# Refining a minibinder against a bacterial glutathione peroxidase

The target is a bacterial glutathione peroxidase, from a family of enzymes that reduce peroxides. The binding effects described here all come from computed structures and predictions, not from measurements.

Target sequence: MPLPASLTTLDGAPLDPGTLANKVVLFVNVASQCGLTPQYSGLVELDKQFDDLVVVGVPCNQFGSQEPGTPDEIKDFAQSKYDVEFTLLEKQDVNGPNRSPLYQFLVGNGEDIAWNFGKFVVGRDGEVVERFEPQTPPDDPKLKATIEKALA

Starting binder, 66 residues: SIEEIVEEYKEKYEFIFEDIEKIVKNPDFTEKEIKKQAKKLLKFVEEEDKEIFIEYFKYKKKKRNQ

In silico complex, binder last:
């Protein structure tokens, strides 16, 4: 099954479908006030390292209420503190009855998202390749190897 | 002391200690919500180390009620 066709950016605009076309995508649920928030730095570097990798951050307030901000506050924090230039989507639920269509797709029948900074690698064909736990850093060798294989 | 124990395990579990403190300090959380969030974080702690985090959580929760 391919990715949902209709994704909305943090600013409320539709994400251009061409942004993800024929790319490997790393989806990461993110928060500004988490002990893992410094992973943003590694995600920025990962996004730069591979031309056909697209990192997509998905703000979510469900873990510790650590993403309470408005879209402007979330964007300003990510850009000013960590120089994030990759796509951020609209804040959304990743678990529970109001789970977004994106996370219905990513998680499927798998376990709920465990905390902020859970990660999904989606291949060029739009299928989930592998899932990584929140504590897996962006420079983890297995994560990079999975991305490299999906890019090949 | 609990502070000394935290220092010993800090490198291994840094984000968990930090996030437990943030949860406990959140003024909008009820006791039930604090316990719910802390339980999620304990899933990342190796079984042999869980008692340390349970004691740390109890200590920080006690300070919140003061």
């Amino acid at each position: 099954m391919p990715l949902p066709a209709s994704l909305t950016t943090l600013d409320g605009a539709p994400l251009d479908p061409g942004t993800l076309a024929n790319k490997v995508v790393l989806f990461v649920n993110v928060a500004s006030q988490c002990g893992l928030t410094p992973q943003y730095s590694g995600l920025v570097e990962l996004d730069k390292q591979f031309d056909d990798l697209v990192v997509v951050g998905v703000p979510c307030n469900q873990f510790g209420s650590q993403e309470p901000g408005t879209p402007d506050e979330i964007k300003d924090f990510a850009q000013s503190k960590y120089d994030v230039e990759f796509t951020l989507l609209e804040k959304q639920d990743v678990n529970g009855p109001n789970r977004s269509p994106l996370y219905q797709f990513l998680v499927g029948n798998g376990e709920d998202i465990a905390w902020n900074f859970g990660k999904f690698v989606v291949g060029r064909d739009g299928e989930v390749v592998e899932r990584f736990e929140p504590q897996t850093p962006p420079d983890d060798p297995k994560l990079k190897a999975t991305i490299e294989k999906a890019l090949a | 002391s609990i502070e000394e124990i935290v220092e010993e395990y800090k490198e291994k579990y840094e984000f968990i200690f930090e996030d437990i403190e943030k949860i406990v300090k959140n003024p909008d959380f009820t006791e039930k919500e604090i316990k719910k969030q802390a339980k999620k974080l304990l899933k990342f702690v190796e079984e042999e180390d869980k008692e340390i985090f349970i004691e740390y959580f109890k200590y920080k929760k006690k300070k919140r009620n003061q």

The site consists mostly of target loops: Q33 to G35, Q62 to Q66, A114 and W115, and E133 to Q135, with L36 in a helix. The binder faces it with its first two helices and the loop between them. Each round edits the binder and compares the result with the reference, the best design so far.

## Round 1: F15W

Binder F15, in helix 1, packs against target G35 and L36. My guess from the predictions is that F15W strengthens binding, and it becomes the reference.

The tryptophan keeps those contacts and also reaches target W115 and Q135. Its larger ring probably covers surface that phenylalanine leaves open.

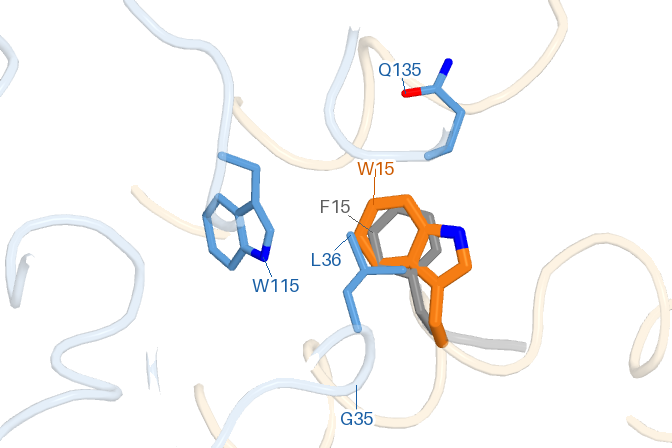
F15W beside target G35, L36, W115 and Q135, with the old side chain gray, the new one orange and target residues blue. In every panel, a dashed line is a polar contact in that particular model; only those that persist from model to model count as bonds in the text.

## Round 2: I5R + F29L + Q37N

Binder I5, in helix 1, has no steady target contact. Loop residue F29 rests on target G64 and S65, while Q37, in helix 2, packs on G64 and hydrogen-bonds to its backbone. The likely effect of these edits is that predicted binding gets stronger, and all three carry forward.

R5 stays off the target, and L29 touches only G64. N37 keeps the backbone bond and packs on target W115. Binder N26 gains a bond to G64's backbone, while K22 loses its bond to target Q33 and I23 its packing on W115. The shorter side chains may fit the G64 loop better, but no edit can take sole credit.

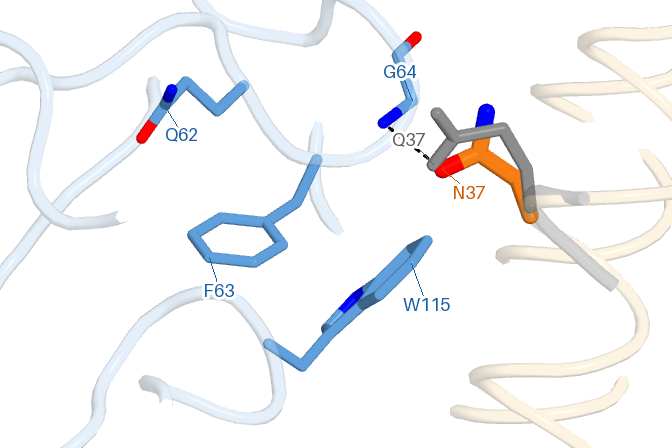
Q37N beside target Q62, F63, G64 and W115.

## Round 3: N26H + L29N + F44W

In the binder's loop, N26 bonds to target G64's backbone and L29 packs on G64. F44, in helix 2, lies against target A114, W115, P134 and Q135. Once these edits are made, the predicted interaction is severely undermined, so the reference stays.

Yet new hydrogen bonds appear: H26 to target Q33 and S65, N29 to G64 and S65, and W44 to Q135. Binder K43 also forms a salt bridge with target E133, although N37 loses its bond to G64. The new polar contacts may not repay the cost of displacing water and rearranging the interface.

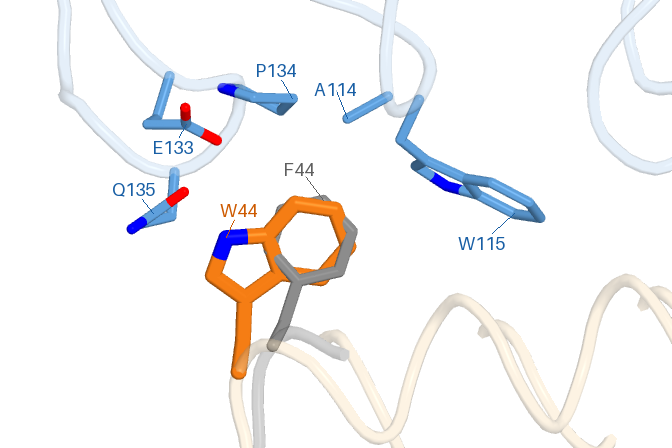
F44W beside target A114, W115, E133, P134 and Q135.

## Round 4: K10Q + W15F + N37Q

Binder K10, in helix 1, makes no steady contact. W15 touches target G35, L36, W115 and Q135, and N37 bonds to G64 and packs on W115. My guess is that this combination weakens binding, as modelled, and it is set aside.

Q10 remains off the target, and F15 lacks the Q135 contact. Q37 keeps the G64 bond but packs on target F63 and G64 instead of W115. Undoing F15W plausibly contributes, given round 1, though Q37 may share the cost.

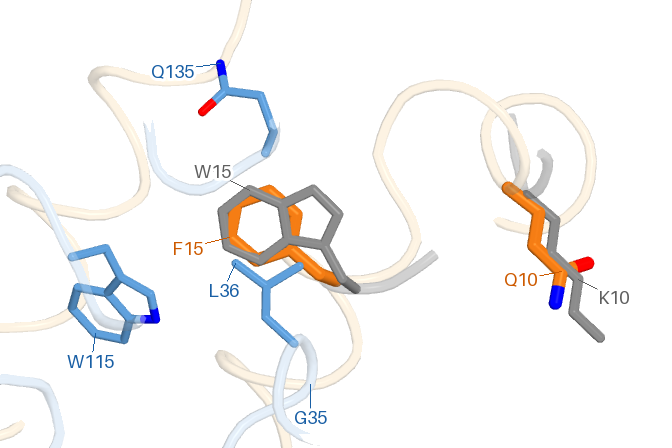
W15F and K10Q, with target G35, L36, W115 and Q135.

## Round 5: I23V + D28E + N65H

Binder I23, in helix 1, only grazes target G64 and Q66. D28 in the loop and N65 in helix 3 have no steady contacts. The expected effect is that binding gets neither stronger nor weaker, so the reference stays.

V23 grazes target G64 and W115, the other two remain off the target, and binder K22 regains its bond to Q33's backbone. These mild substitutions appear to disturb little that matters.

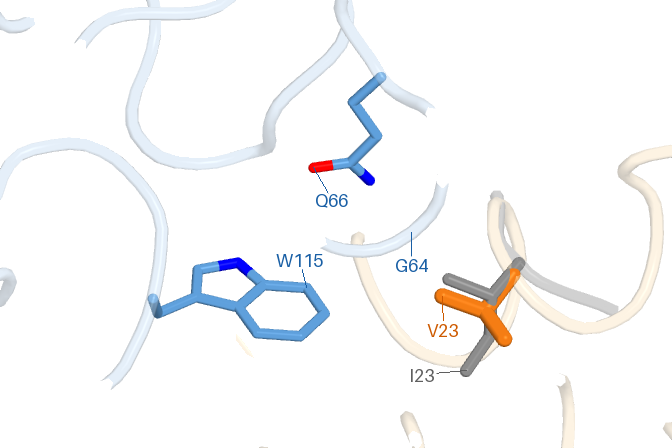
I23V beside target G64, Q66 and W115.

## Round 6: K22T + L29S + K40I

Binder K22, in helix 1, packs on target Q33 and C34. L29 rests on target G64, and K40, in helix 2, on W115. Once these edits are made, the modelled interaction is much weaker, and none is kept.

I40 still packs on W115, but T22 only brushes Q33 and Q66, S29 loses contact, and binder N26 loses its G64 bond. The shorter side chains at 22 and 29 probably loosen the hold on two target loops at once.

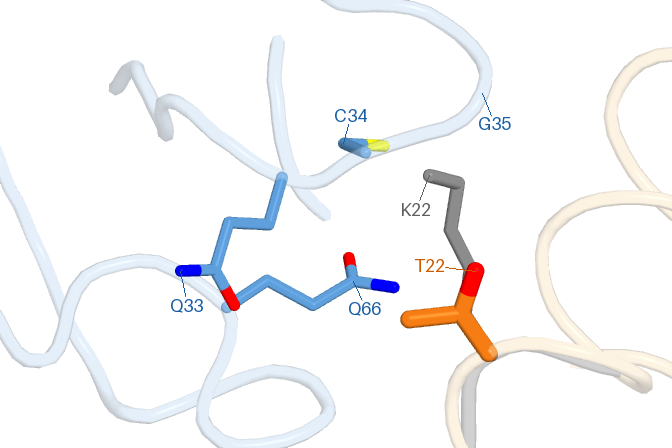
K22T beside target Q33, C34, G35 and Q66.

## Round 7: K25A

Binder K25, in helix 1, has no steady target contact. My guess from the predictions is that K25A leaves binding about unchanged, and the reference stays.

Alanine makes no contact either. It suits a helix, and the lost charge apparently matters little here.

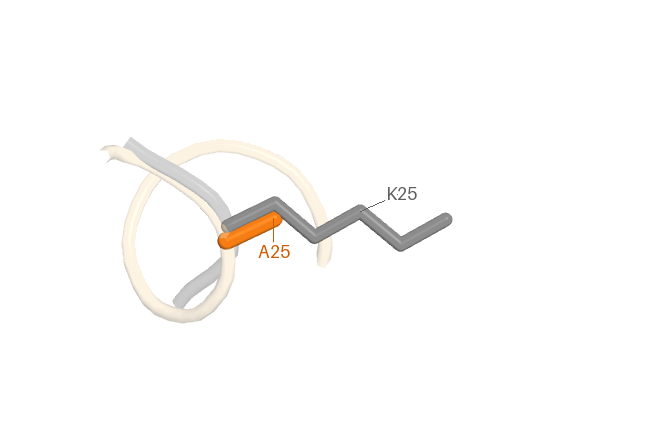
K25A, with no target residue close enough to draw.

## Round 8: K10R

Binder K10 also sits in helix 1 without a steady target contact. The predicted effect of K10R is binding of about the same strength, so it is not adopted.

Arginine keeps the positive charge and likewise stays off the target, which probably explains the tolerance.

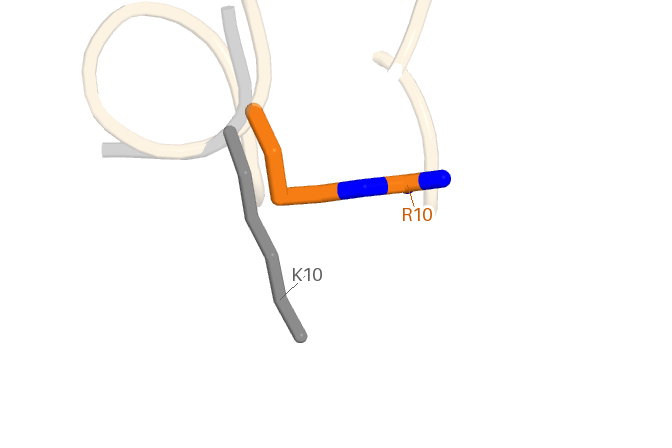
K10R, with no target residue near enough to show.

## Round 9: E18L + D19F + L41H

In binder helix 1, E18 packs on target G35. D19 packs on C34 and W115 and hydrogen-bonds to Q66, W115 and the backbone of G35. L41, in helix 2, packs on W115. Once these edits are made, the predicted interaction is badly undermined, and they are dropped.

No reliable bound arrangement emerges, so new contacts cannot be read. Phenylalanine cannot supply aspartate's hydrogen bonds, making D19F a natural suspect, but the other edits may also contribute.

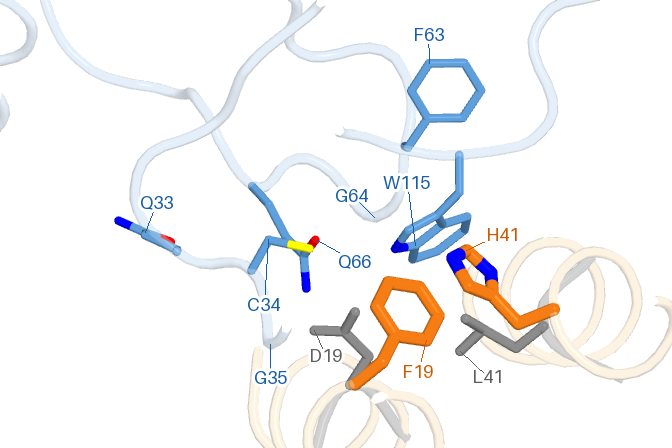
D19F and L41H laid onto the reference's pose, with target Q33, C34, G35, F63, G64, Q66 and W115.

## Round 10: N37Y + K40W + F44M

Binder N37, K40 and F44 all meet target W115 from helix 2. N37 also bonds to G64, and F44 touches A114, P134 and Q135. My guess is that these edits weaken binding, as computed, so the reference stays.

Y37 and W40 both pack on target F63 and W115, and Y37 trades the G64 bond for one to S65. M44 touches only W115, while binder N26 and L29 lose their hold on G64. The added aromatic bulk may displace the binder's loop.

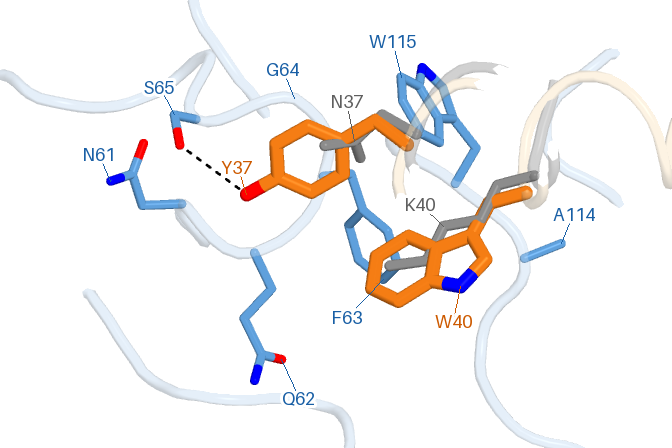
N37Y and K40W beside target N61 to S65, A114 and W115.

## Round 11: D19A + L29S + N37P

Binder D19 bonds to target G35, Q66 and W115, L29 packs on G64, and N37 bonds to G64 and touches W115. The expected effect is that binding gets far weaker, and the edits are discarded.

The model cannot place this variant with confidence. Alanine removes the hydrogen-bonding group at 19, serine shortens 29, and proline may distort helix 2. Their shares cannot be separated.

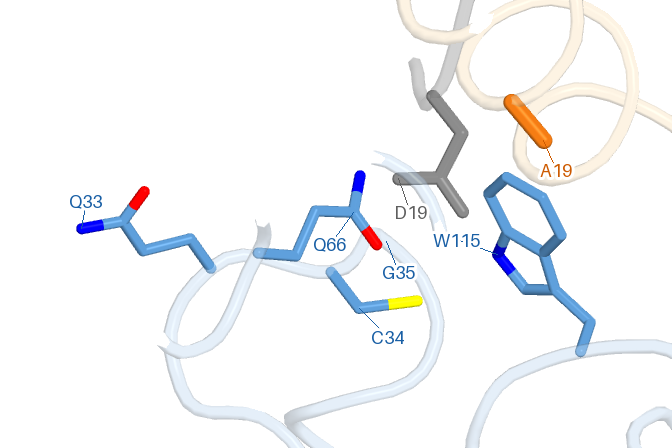
D19A beside target Q33, C34, G35, Q66 and W115.

## Round 12: E18R + L29T + L41M

Binder E18, L29 and L41 pack on target G35, G64 and W115, respectively. Once these edits are made, the computed interaction is greatly weakened, and the reference stays.

Again the binder's placement is too uncertain to give contacts. The charge reversal at 18, the smaller residue at 29 and the more flexible one at 41 could each disturb the fit.

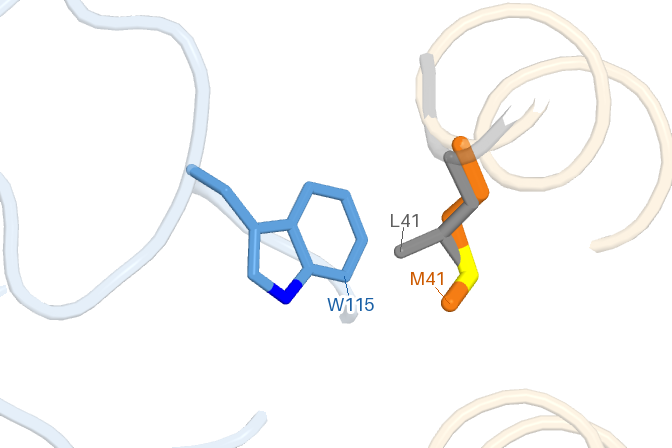
L41M beside target W115.

## Round 13: L29T

Binder L29 packs on target G64 from the loop. My guess from the predictions is that L29T alone weakens binding, so it is not kept.

Threonine only grazes target S65, and binder N26 loses its G64 bond. Leucine may help hold the loop in position. The predicted loss is smaller than in round 12, suggesting that E18R, L41M or both add to the harm there.

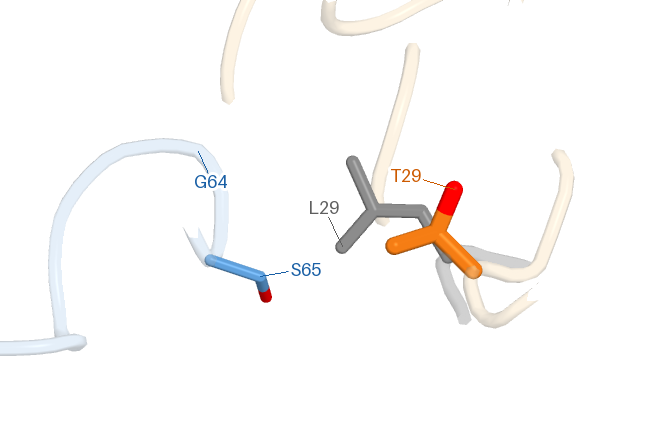
L29T beside target G64 and S65.

## Round 14: Y9K + K36E + K60L

Binder Y9, K36 and K60 sit in helices 1, 2 and 3, none in steady contact with the target. The likely effect of these edits is that modelled binding gets stronger, and this design becomes the reference.

The new residues also stay off the target. Elsewhere, binder K22 bonds to target Q33's backbone and I23 packs on W115, while L29 loses its G64 contact. An indirect change in helix packing or charge balance is possible, but the contacts do not settle the cause.

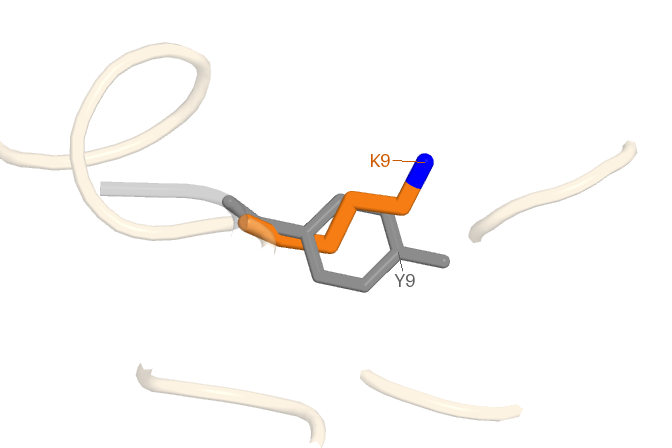
Y9K, with no target residue close enough to draw.

## Round 15: D19T

Binder D19 packs on target C34 and W115 and bonds to G35, Q66 and W115. Once D19T is made, the predicted interaction is severely undermined, so aspartate stays.

Threonine keeps the G35 backbone bond and the W115 packing, but loses the bonds to Q66 and W115 and the C34 contact. Binder E18 also leaves G35. A hydroxyl apparently cannot replace a carboxylate that accepts hydrogen bonds from several directions, which also fits the phenylalanine and alanine variants.

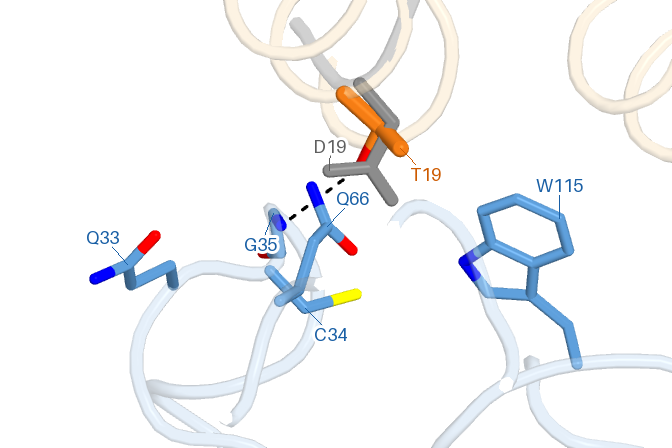
D19T beside target Q33, C34, G35, Q66 and W115.

## Round 16: F44I

Binder F44 packs on target A114, W115, P134 and Q135. My guess is that F44I leaves binding essentially unchanged, as modelled, and the reference stays.

Isoleucine keeps only A114 and W115, while binder K40 gains a bond to target Q62's backbone. Either the outer contacts add little or the new bond offsets their loss.

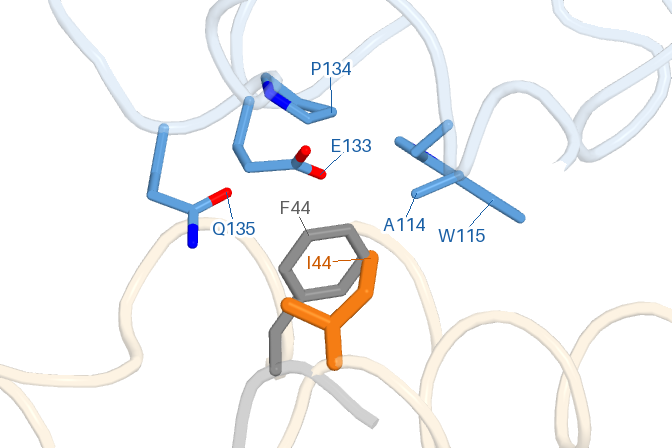
F44I beside target A114, W115, E133, P134 and Q135.

## What this target wants from a binder

The best design is that of round 14, carrying I5R + Y9K + F15W + F29L + K36E + Q37N + K60L. It is predicted to bind far better than the start, with a confidently modelled interface.

Final binder: SIEERVEEKKEKYEWIFEDIEKIVKNPDLTEKEIKENAKKLLKFVEEEDKEIFIEYFKYLKKKRNQ

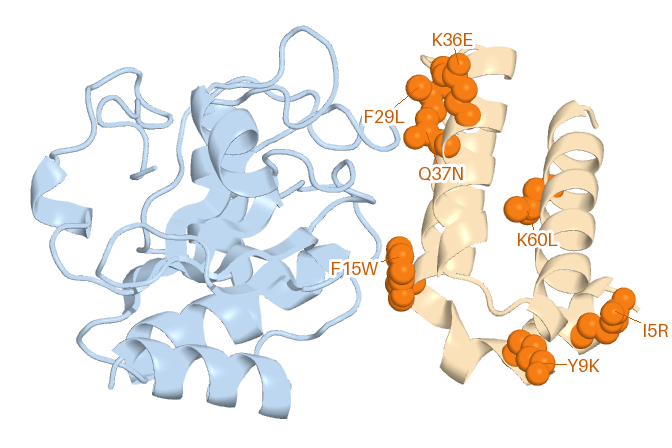
The final complex, target pale blue and binder pale orange, with side chains that differ from the start as orange spheres.

The predictions favor a binder built around target W115. Aspartate at binder position 19 bonds to it, to Q66 and to G35's backbone, and tryptophan at 15 bridges from G35 and L36 to W115 and Q135. Binder I23, N37, K40, L41 and F44 complete the packing on W115. Position 44 accepts either phenylalanine or isoleucine.

At the edges, the favored design has binder E18 against target G35, and K22 and N37 bonding to the backbones of Q33 and G64, though these residues are edited only in combination. Leucine is preferred to threonine at 29, even though it has no steady contact in the final design.

The predictions argue against replacing binder D19, putting small polar residues at 29, or combining bulky aromatics at 37 and 40 with methionine at 44. They also warn against judging by contacts alone: new hydrogen bonds can accompany weaker predicted binding, and edits away from the interface can improve it.